# Substitutions in a nanobody against a Holliday junction resolvase

The starting design was a 119-residue nanobody (VHH), modelled with all three CDRs against the strands and neighbouring loops of a Holliday junction resolvase from Candidatus Marsarchaeota. The structures and binding effects described here were computed, not measured.

Target sequence: MVNANKASRRKGWGYRKKKNPKNRNYVRGRAREYRVIRRLLKEGAVWVVRSYASHGPIDITAVFPDRVRLIQVKKEYLPPKERRELEGLALSFSAQNIQVEVWLSKNGRFQIEVIKPPRNS

Starting binder: EVQLVESGGGLVQPGGSLTLSCAASGFTGDDFFDAWYRQAPGKKRELVAGISSSGRIHYMDSVKGRFTISRDNAKNSVYLQMNSLRAEDTAVYYCATFFYYGGGFLFVWGQGTLVTVSS

Backbone model:
């Protein structure tokens, strides 16, 4: 999401990507996120962006009229360490109209889970 | 701690105009999306207008052409110019900002400012 800015992207950026025959994994990750974005827009999102360029756990932020959905997109499963990270994030927003979700990509389909704060008092 | 303070609400006649302002204090991160929401009595809060850090703007259909959102990053402020006001625009208007700070995402609401459109 470099800049939902501007324009022109395209070949205007003159630089040549490194020749890396293994770019397919990168491309597939991007395609997965794009499918999530399109689905969110069809579901009524009014604004969907890929995360600000950071190493945080959220890949996609989607603004709906009544809530915000913070989404991590994963292939197949959510490792326990990453689950704990998302649960902590969900706790931080528990008093707001913000949902933390993981979308697991399996067999070309998504299983969607809303992550709850850690069960505890 | 980021705090948002709205101002500019009030009583106005139909067809009138108001400018709402939202000033952020305590902000030390990058903002991601700033917005105005509103909530009329007995109704759910709804997004009125939003503006991203890159300047992309969204309006709900019923306010397009009448309302204008803008942002002044130097003042950490967001504005909503409301023209041609109608009775159905009566609501408490809330400023909201969504941003990344300290390795996490934060979504903050202001306290709201009441707009009443009535003759």
């Amino acid at each position: 999401m470099v800049n939902a800015n501007k324009a022109s992207r395209r070949k205007g950026w003159g630089y040549r990507k490194k020749k890396n025959p293994k770019n397919r994994n990168y491309v597939r990750g991007r395609a997965r996120e794009y499918r999530v974005i399109r689905r969110l827009l069809k579901e009524g999102a009014v604004w969907v962006v890929r995360s600000y360029a950071s190493h945080g756990p959220i890949d996609i932020t989607a603004v709906f009229p009544d809530r915000v959905r913070l989404i991590q997109v994963k292939k197949e499963y959510l490792p326990p360490k990453e689950r704990r990270e998302l649960e902590g994030l969900a706790l931080s927003f528990s008093a707001q109209n913000i949902q933390v979700e993981v979308w697991l990509s399996k067999n070309g389909r998504f299983q969607i889970e809303v992550i709850k704060p850690p069960r505890n008092s | 701690e980021v705090q948002l303070v709205e101002s500019g609400g009030g009583l106005v006649q139909p067809g009138g105009s108001l400018t709402l302002s939202c000033a952020a204090s305590g902000f030390t991160g990058d903002d991601f999306f700033d917005a105005w929401y509103r909530q009329a009595p007995g109704k759910k809060r709804e997004l009125v207008a939003g503006i991203s850090s890159s300047g992309r703007i969204h309006y709900m259909d019923s306010v397009k052409g009448r309302f204008t959102i803008s942002r002044d990053n130097a003042k950490n402020s967001v504005y909503l110019q409301m023209n041609s006001l109608r009775a159905e625009d009566t609501a408490v208007y809330y400023c909201a900002t969504f941003f990344y700070y300290g390795g996490g995402f934060l979504f903050v609401w202001g306290q709201g400012t009441l707009v009443t459109v009535s003759s």

Numbering is sequential along each chain and follows no antibody scheme. In CDR1, D30 lay against target Y52, F32 against target V49, and F33 against target W47 and V63. S52 and R56 of CDR2 also met target W47, while CDR2 H58 and framework L47 met target V46. In CDR3, F98 rested on target L70, Y100 hydrogen-bonded to target S54, F105 touched target I58 and F93, and F107 touched target I98. Each variant was made from the best design so far, called the parent.

1. F32I replaced the CDR1 ring that rested on target V49. With this substitution, the binder was predicted to bind better. I32 only grazed target V49 and S51, but the pose shifted. Binder D30 reached target H55, binder L47 met target W47 as binder R56 left it, and binder H58 exchanged packing on target V46 for a hydrogen bond to its backbone. The gain probably came from this reseating, and the variant became the parent.

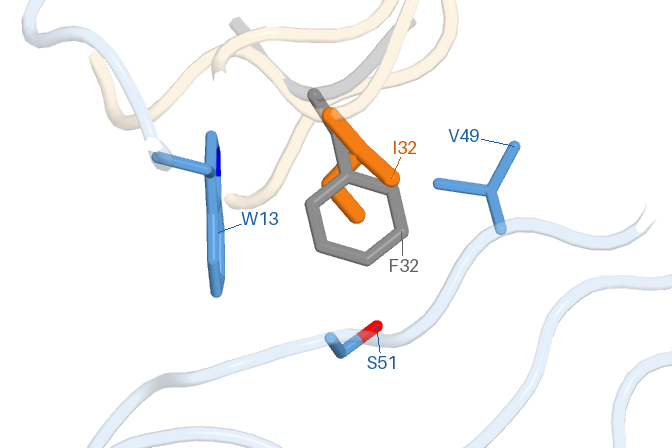
F32I near target W13, V49 and S51, with the old binder laid onto the new pose, the old side chain gray, the new one orange and target residues blue. In every panel, a dashed line is a polar contact in that particular model; the text goes by what most predictions agree on, which may be fewer bonds.

2. F27V and F107V shrank two aromatic residues: F27 in CDR1, which had no lasting target contact, and F107 in CDR3, which lay against target V68 and I98. The prediction was that binding would be compromised. The variant could not be placed reliably on the target. Valine may have been too short to cover the hydrophobic patch under binder position 107, but the two effects could not be separated.

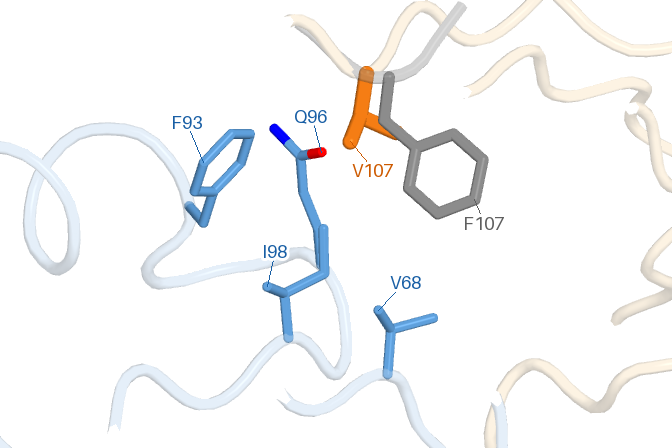
F107V with target V68, F93, Q96 and I98.

3. The binder was altered by F27W, enlarging a CDR1 residue that made no consistent contact. Its predicted grip on the target was loosened. W27 found no steady partner either, while binder L47 lost target W47 and binder H58 gained packing on target V46. The effect was presumably indirect, perhaps through the shape of CDR1.

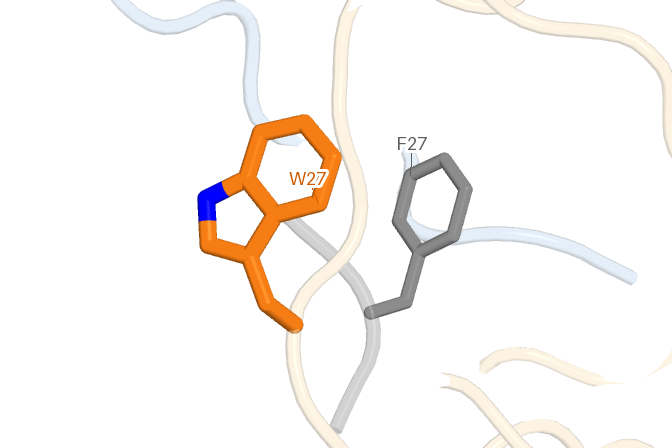
F27W, with the old binder laid onto the new pose and no target residue near enough to draw.

4. F107W put a larger ring where CDR3 touched target V68 and I98. This variant was about level with the parent in predicted binding and was not kept. The pose shifted, and W107 retained target V68 but not I98. The site appeared to accept either aromatic side chain without rewarding extra bulk.

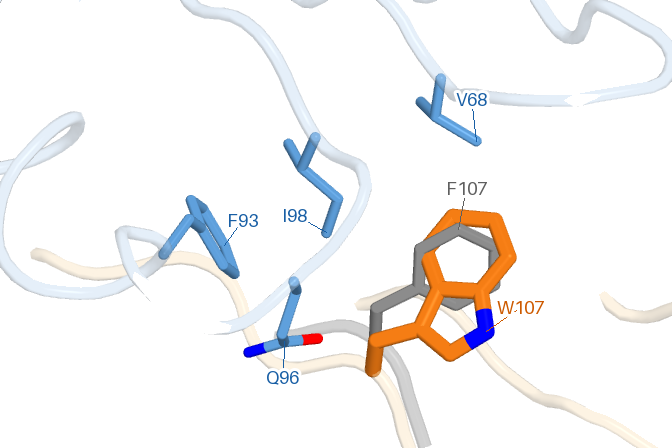
F107W with target V68, F93, Q96 and I98.

5. S54N lengthened a CDR2 serine that only brushed target G14. The binder was predicted to bind about equally well, so the parent stayed. In a shifted pose, N54 leaned on target Y52, a contact that apparently brought little net benefit.

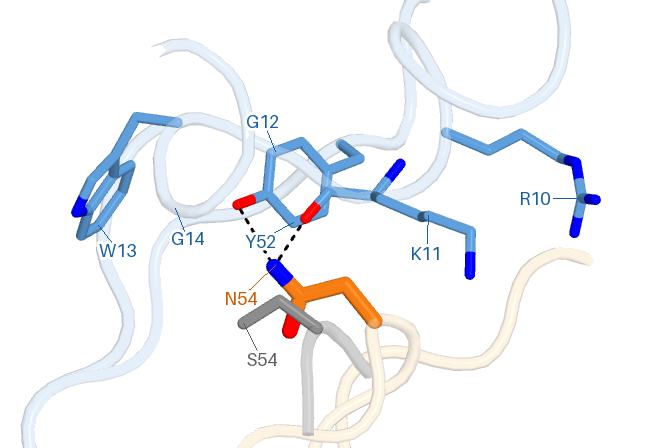
S54N with target R10 through G14 and Y52.

6. D34N removed the charge from a CDR1 residue in faint contact with target W47. Binding was expected to suffer. N34 had no stable contact, the pose moved, and binder H58 gained packing on target V46. Aspartate may have suited the target's many basic residues, but the contacts did not explain the result.

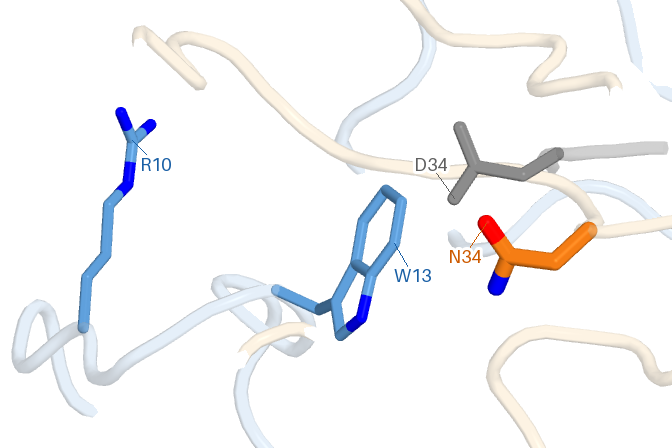
D34N with target R10 and W13.

7. CDR3 was altered by F105Y and F107W, where F105 had touched target I58, L89 and F93, and F107 target V68 and I98. The modelled grip tightened. Y105 kept those hydrophobic partners, added target H55 and P57, and hydrogen-bonded to the backbone of target H55 and I58. W107 lay on target V68, and binder S52 lost target W47. Since F107W alone had been neutral, the tyrosine probably supplied the gain, its hydroxyl engaging the loop backbone while its ring stayed packed. Both substitutions were carried forward.

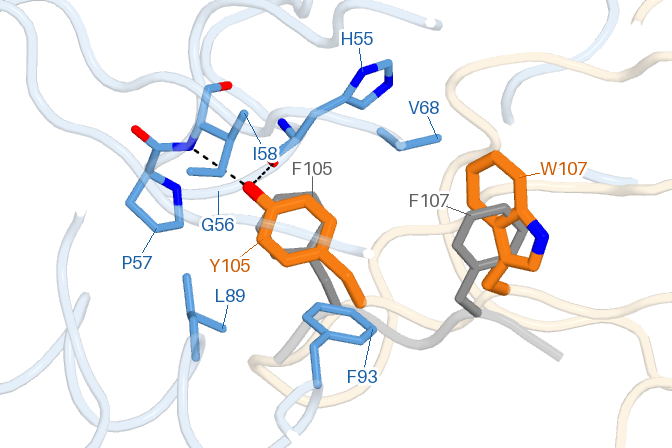
F105Y and F107W with target H55 through I58, V68, L89 and F93.

8. S53W replaced a small CDR2 residue that skimmed target G12, Y52 and H55. The variant was computed to be a stronger binder than the parent. The pose shifted, and W53 settled against target Y52 and H55 with a hydrogen bond to the backbone of target R50. An indole offers both a broad face and a hydrogen-bond donor, which likely suited this aromatic stretch of loop. This variant became the parent.

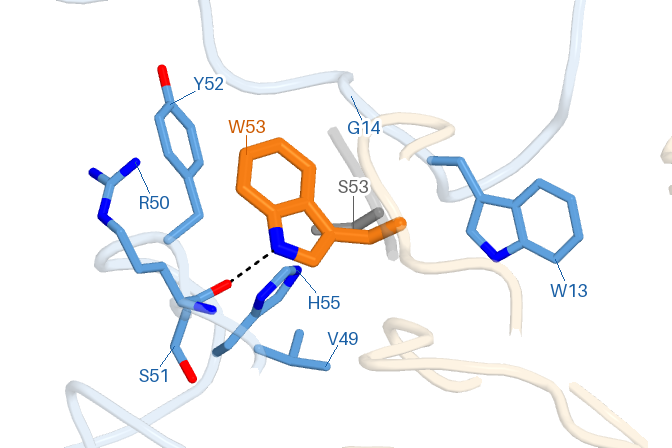
S53W with target W13, R50, Y52 and H55.

9. D30N and F33Y changed CDR1, where D30 touched target H55 and F33 touched target W47, V49 and V63. Predicted binding was about as good as before, and neither was kept. N30 still met target H55, while Y33 held target W47 and V49 but lost V63. As the pose moved, binder Y105 and W107 gained packing on target H55 and I98 respectively, and framework R71 and N73 left target W13. These gains and losses may have cancelled.

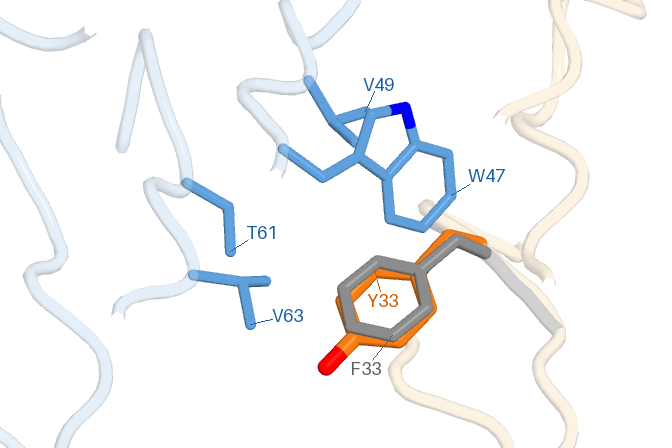
F33Y with target W47, V49, T61 and V63.

10. S54R changed a CDR2 residue with no regular contact, and Y100N removed a CDR3 ring lying on target H55 and G56. Together they were predicted to compromise binding severely. In a shifted pose, R54 found no steady partner, while N100 touched target H55 and hydrogen-bonded to its backbone but lost G56. Either losing the ring or adding positive charge near a basic target could have been responsible.

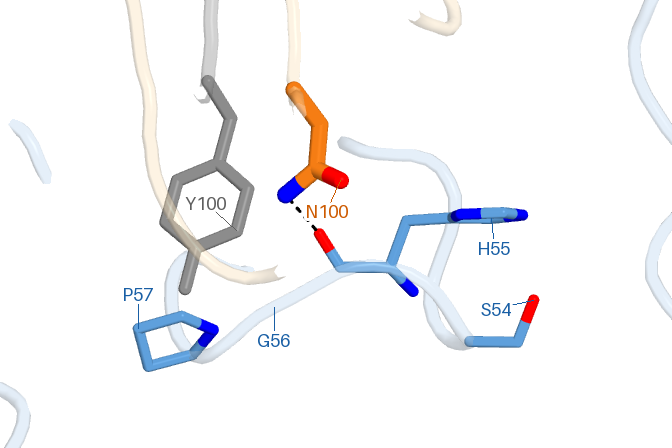
Y100N with target S54, H55, G56 and P57.

11. The binder was altered by W53D, replacing the indole that met target Y52, H55 and the R50 backbone. Its computed hold on the target weakened. D53 hydrogen-bonded to target H55, and binder F27 reached target R10, but these apparently could not make up for the lost aromatic packing and backbone bond.

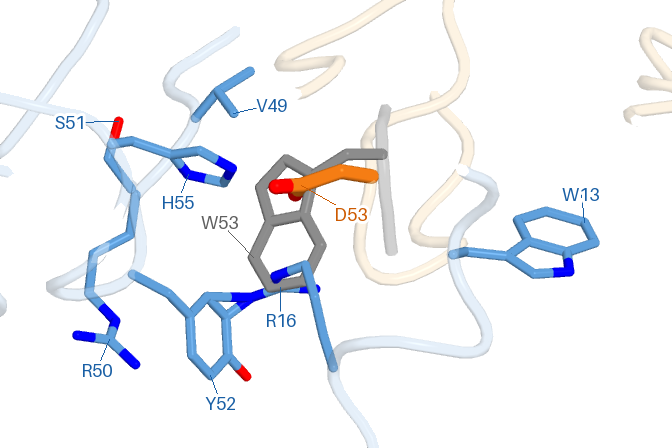
W53D with target W13, R16, R50, Y52 and H55.

12. G50W added a large side chain at a CDR2 glycine that lightly touched target W47. The variant was predicted to be a far weaker binder than the parent. No dependable binding pose emerged. There was probably no room for an indole so close to the target strand, although disruption of the nanobody's own structure was also possible.

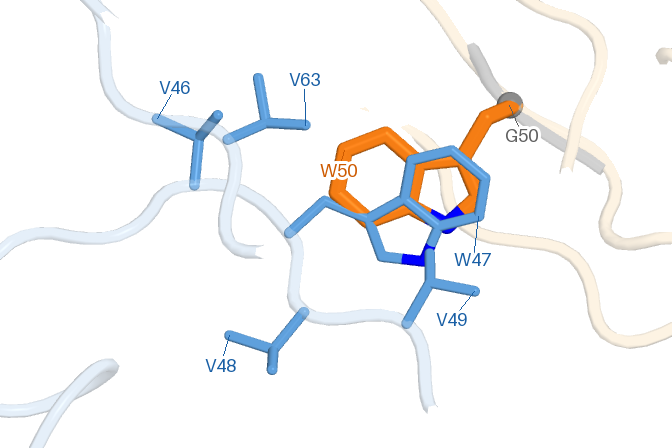
G50W laid onto the parent's pose, with target V46 through V49 and V63.

13. Y105I replaced the CDR3 tyrosine that touched target P57, I58, L89 and F93 and bonded to the backbone of target H55 and I58. With this substitution, the binder was predicted to bind far worse. Its placement became uncertain. Isoleucine lacks both the ring and the hydroxyl, which suggested that hydrophobicity alone was not enough here.

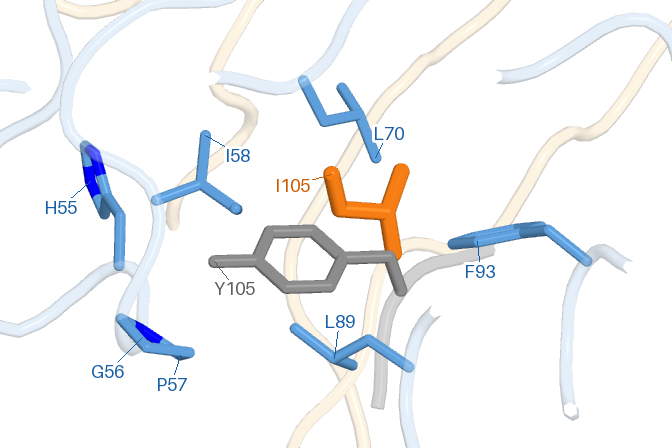
Y105I laid onto the parent's pose, with target H55, P57, I58, L89 and F93.

14. F33L trimmed the CDR1 residue lying across target W47, V49 and V63. Binding was expected to improve. L33 kept only target W47, but binder S52 gained target V49 and binder W107 gained target I98. A smaller hydrophobic side chain may have let the surrounding interface settle more closely than phenylalanine or tyrosine allowed. This variant became the parent.

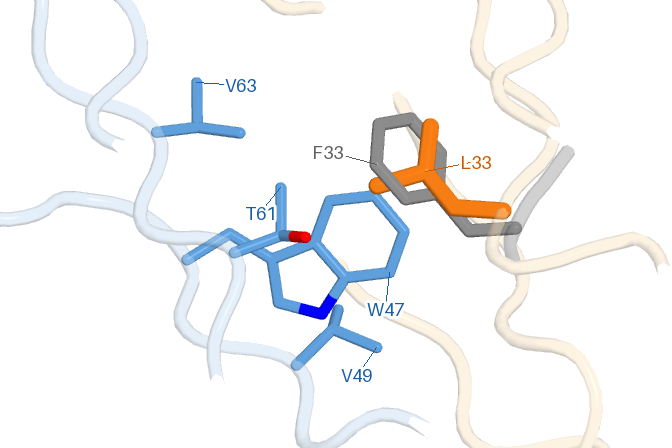
F33L with target W47, V49, T61 and V63.

15. CDR2 was altered by W53P, where the tryptophan now touched target W13, S51 and Y52 and bonded to the backbone of target R50. The predicted grip loosened greatly. P53 made no sustained contact, the pose shifted, and binder S52 lost target V49. Proline lacks the indole's reach and donor, which likely explained the loss, and it may also have distorted the loop.

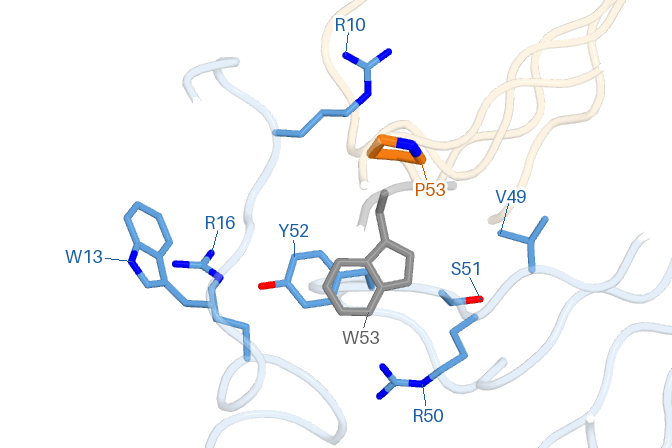
W53P with target W13 and V49 through Y52.

16. Y101G removed a CDR3 side chain with no persistent target contact. The variant was much the same as the parent in predicted binding and was not kept. G101 also lacked a steady partner, while binder L33 gained target V49 and T61. The ring at binder position 101 seemed dispensable.

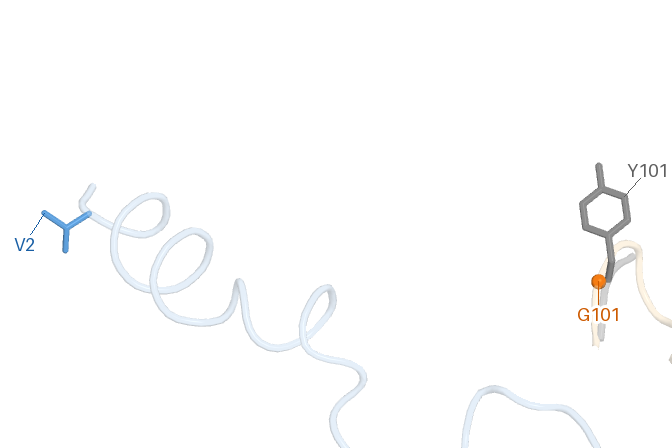
Y101G with target V2.

The best design was variant 14, carrying F32I, F33L, S53W, F105Y and F107W. It was predicted to bind far better than the starting design, and its interface was modelled with confidence.

Final binder: EVQLVESGGGLVQPGGSLTLSCAASGFTGDDILDAWYRQAPGKKRELVAGISWSGRIHYMDSVKGRFTISRDNAKNSVYLQMNSLRAEDTAVYYCATFFYYGGGYLWVWGQGTLVTVSS

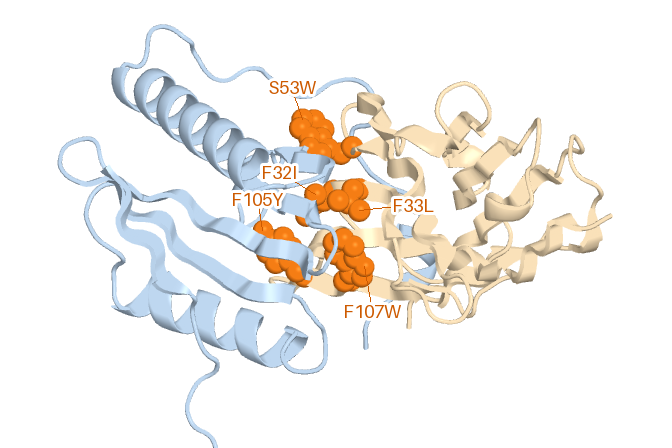
The final complex, with the target pale blue, the binder pale orange and the side chains that differ from the start as orange spheres.

Against this target, the predictions favored aromatic side chains that both packed and hydrogen-bonded to the target backbone. Binder W53 met target W13, S51 and Y52 and bonded to target R50. Binder Y105 lay among target G56, P57, I58, L89 and F93 and bonded to target I58. Other CDR3 rings supported them: F98 on target T61 and L70, Y100 on target H55 and G56, and W107 on target V68 and I98, where phenylalanine had served about as well. Near target W47 and V49, the predictions preferred smaller aliphatic residues, with isoleucine at binder position 32 and leucine at 33.

The predictions disfavored aspartate or proline at binder position 53, isoleucine at 105 and tryptophan at 50, as well as F27W and D34N despite their scant direct contact. Removing the ring at binder position 100 or 107 also looked risky, though each was tested only alongside another substitution.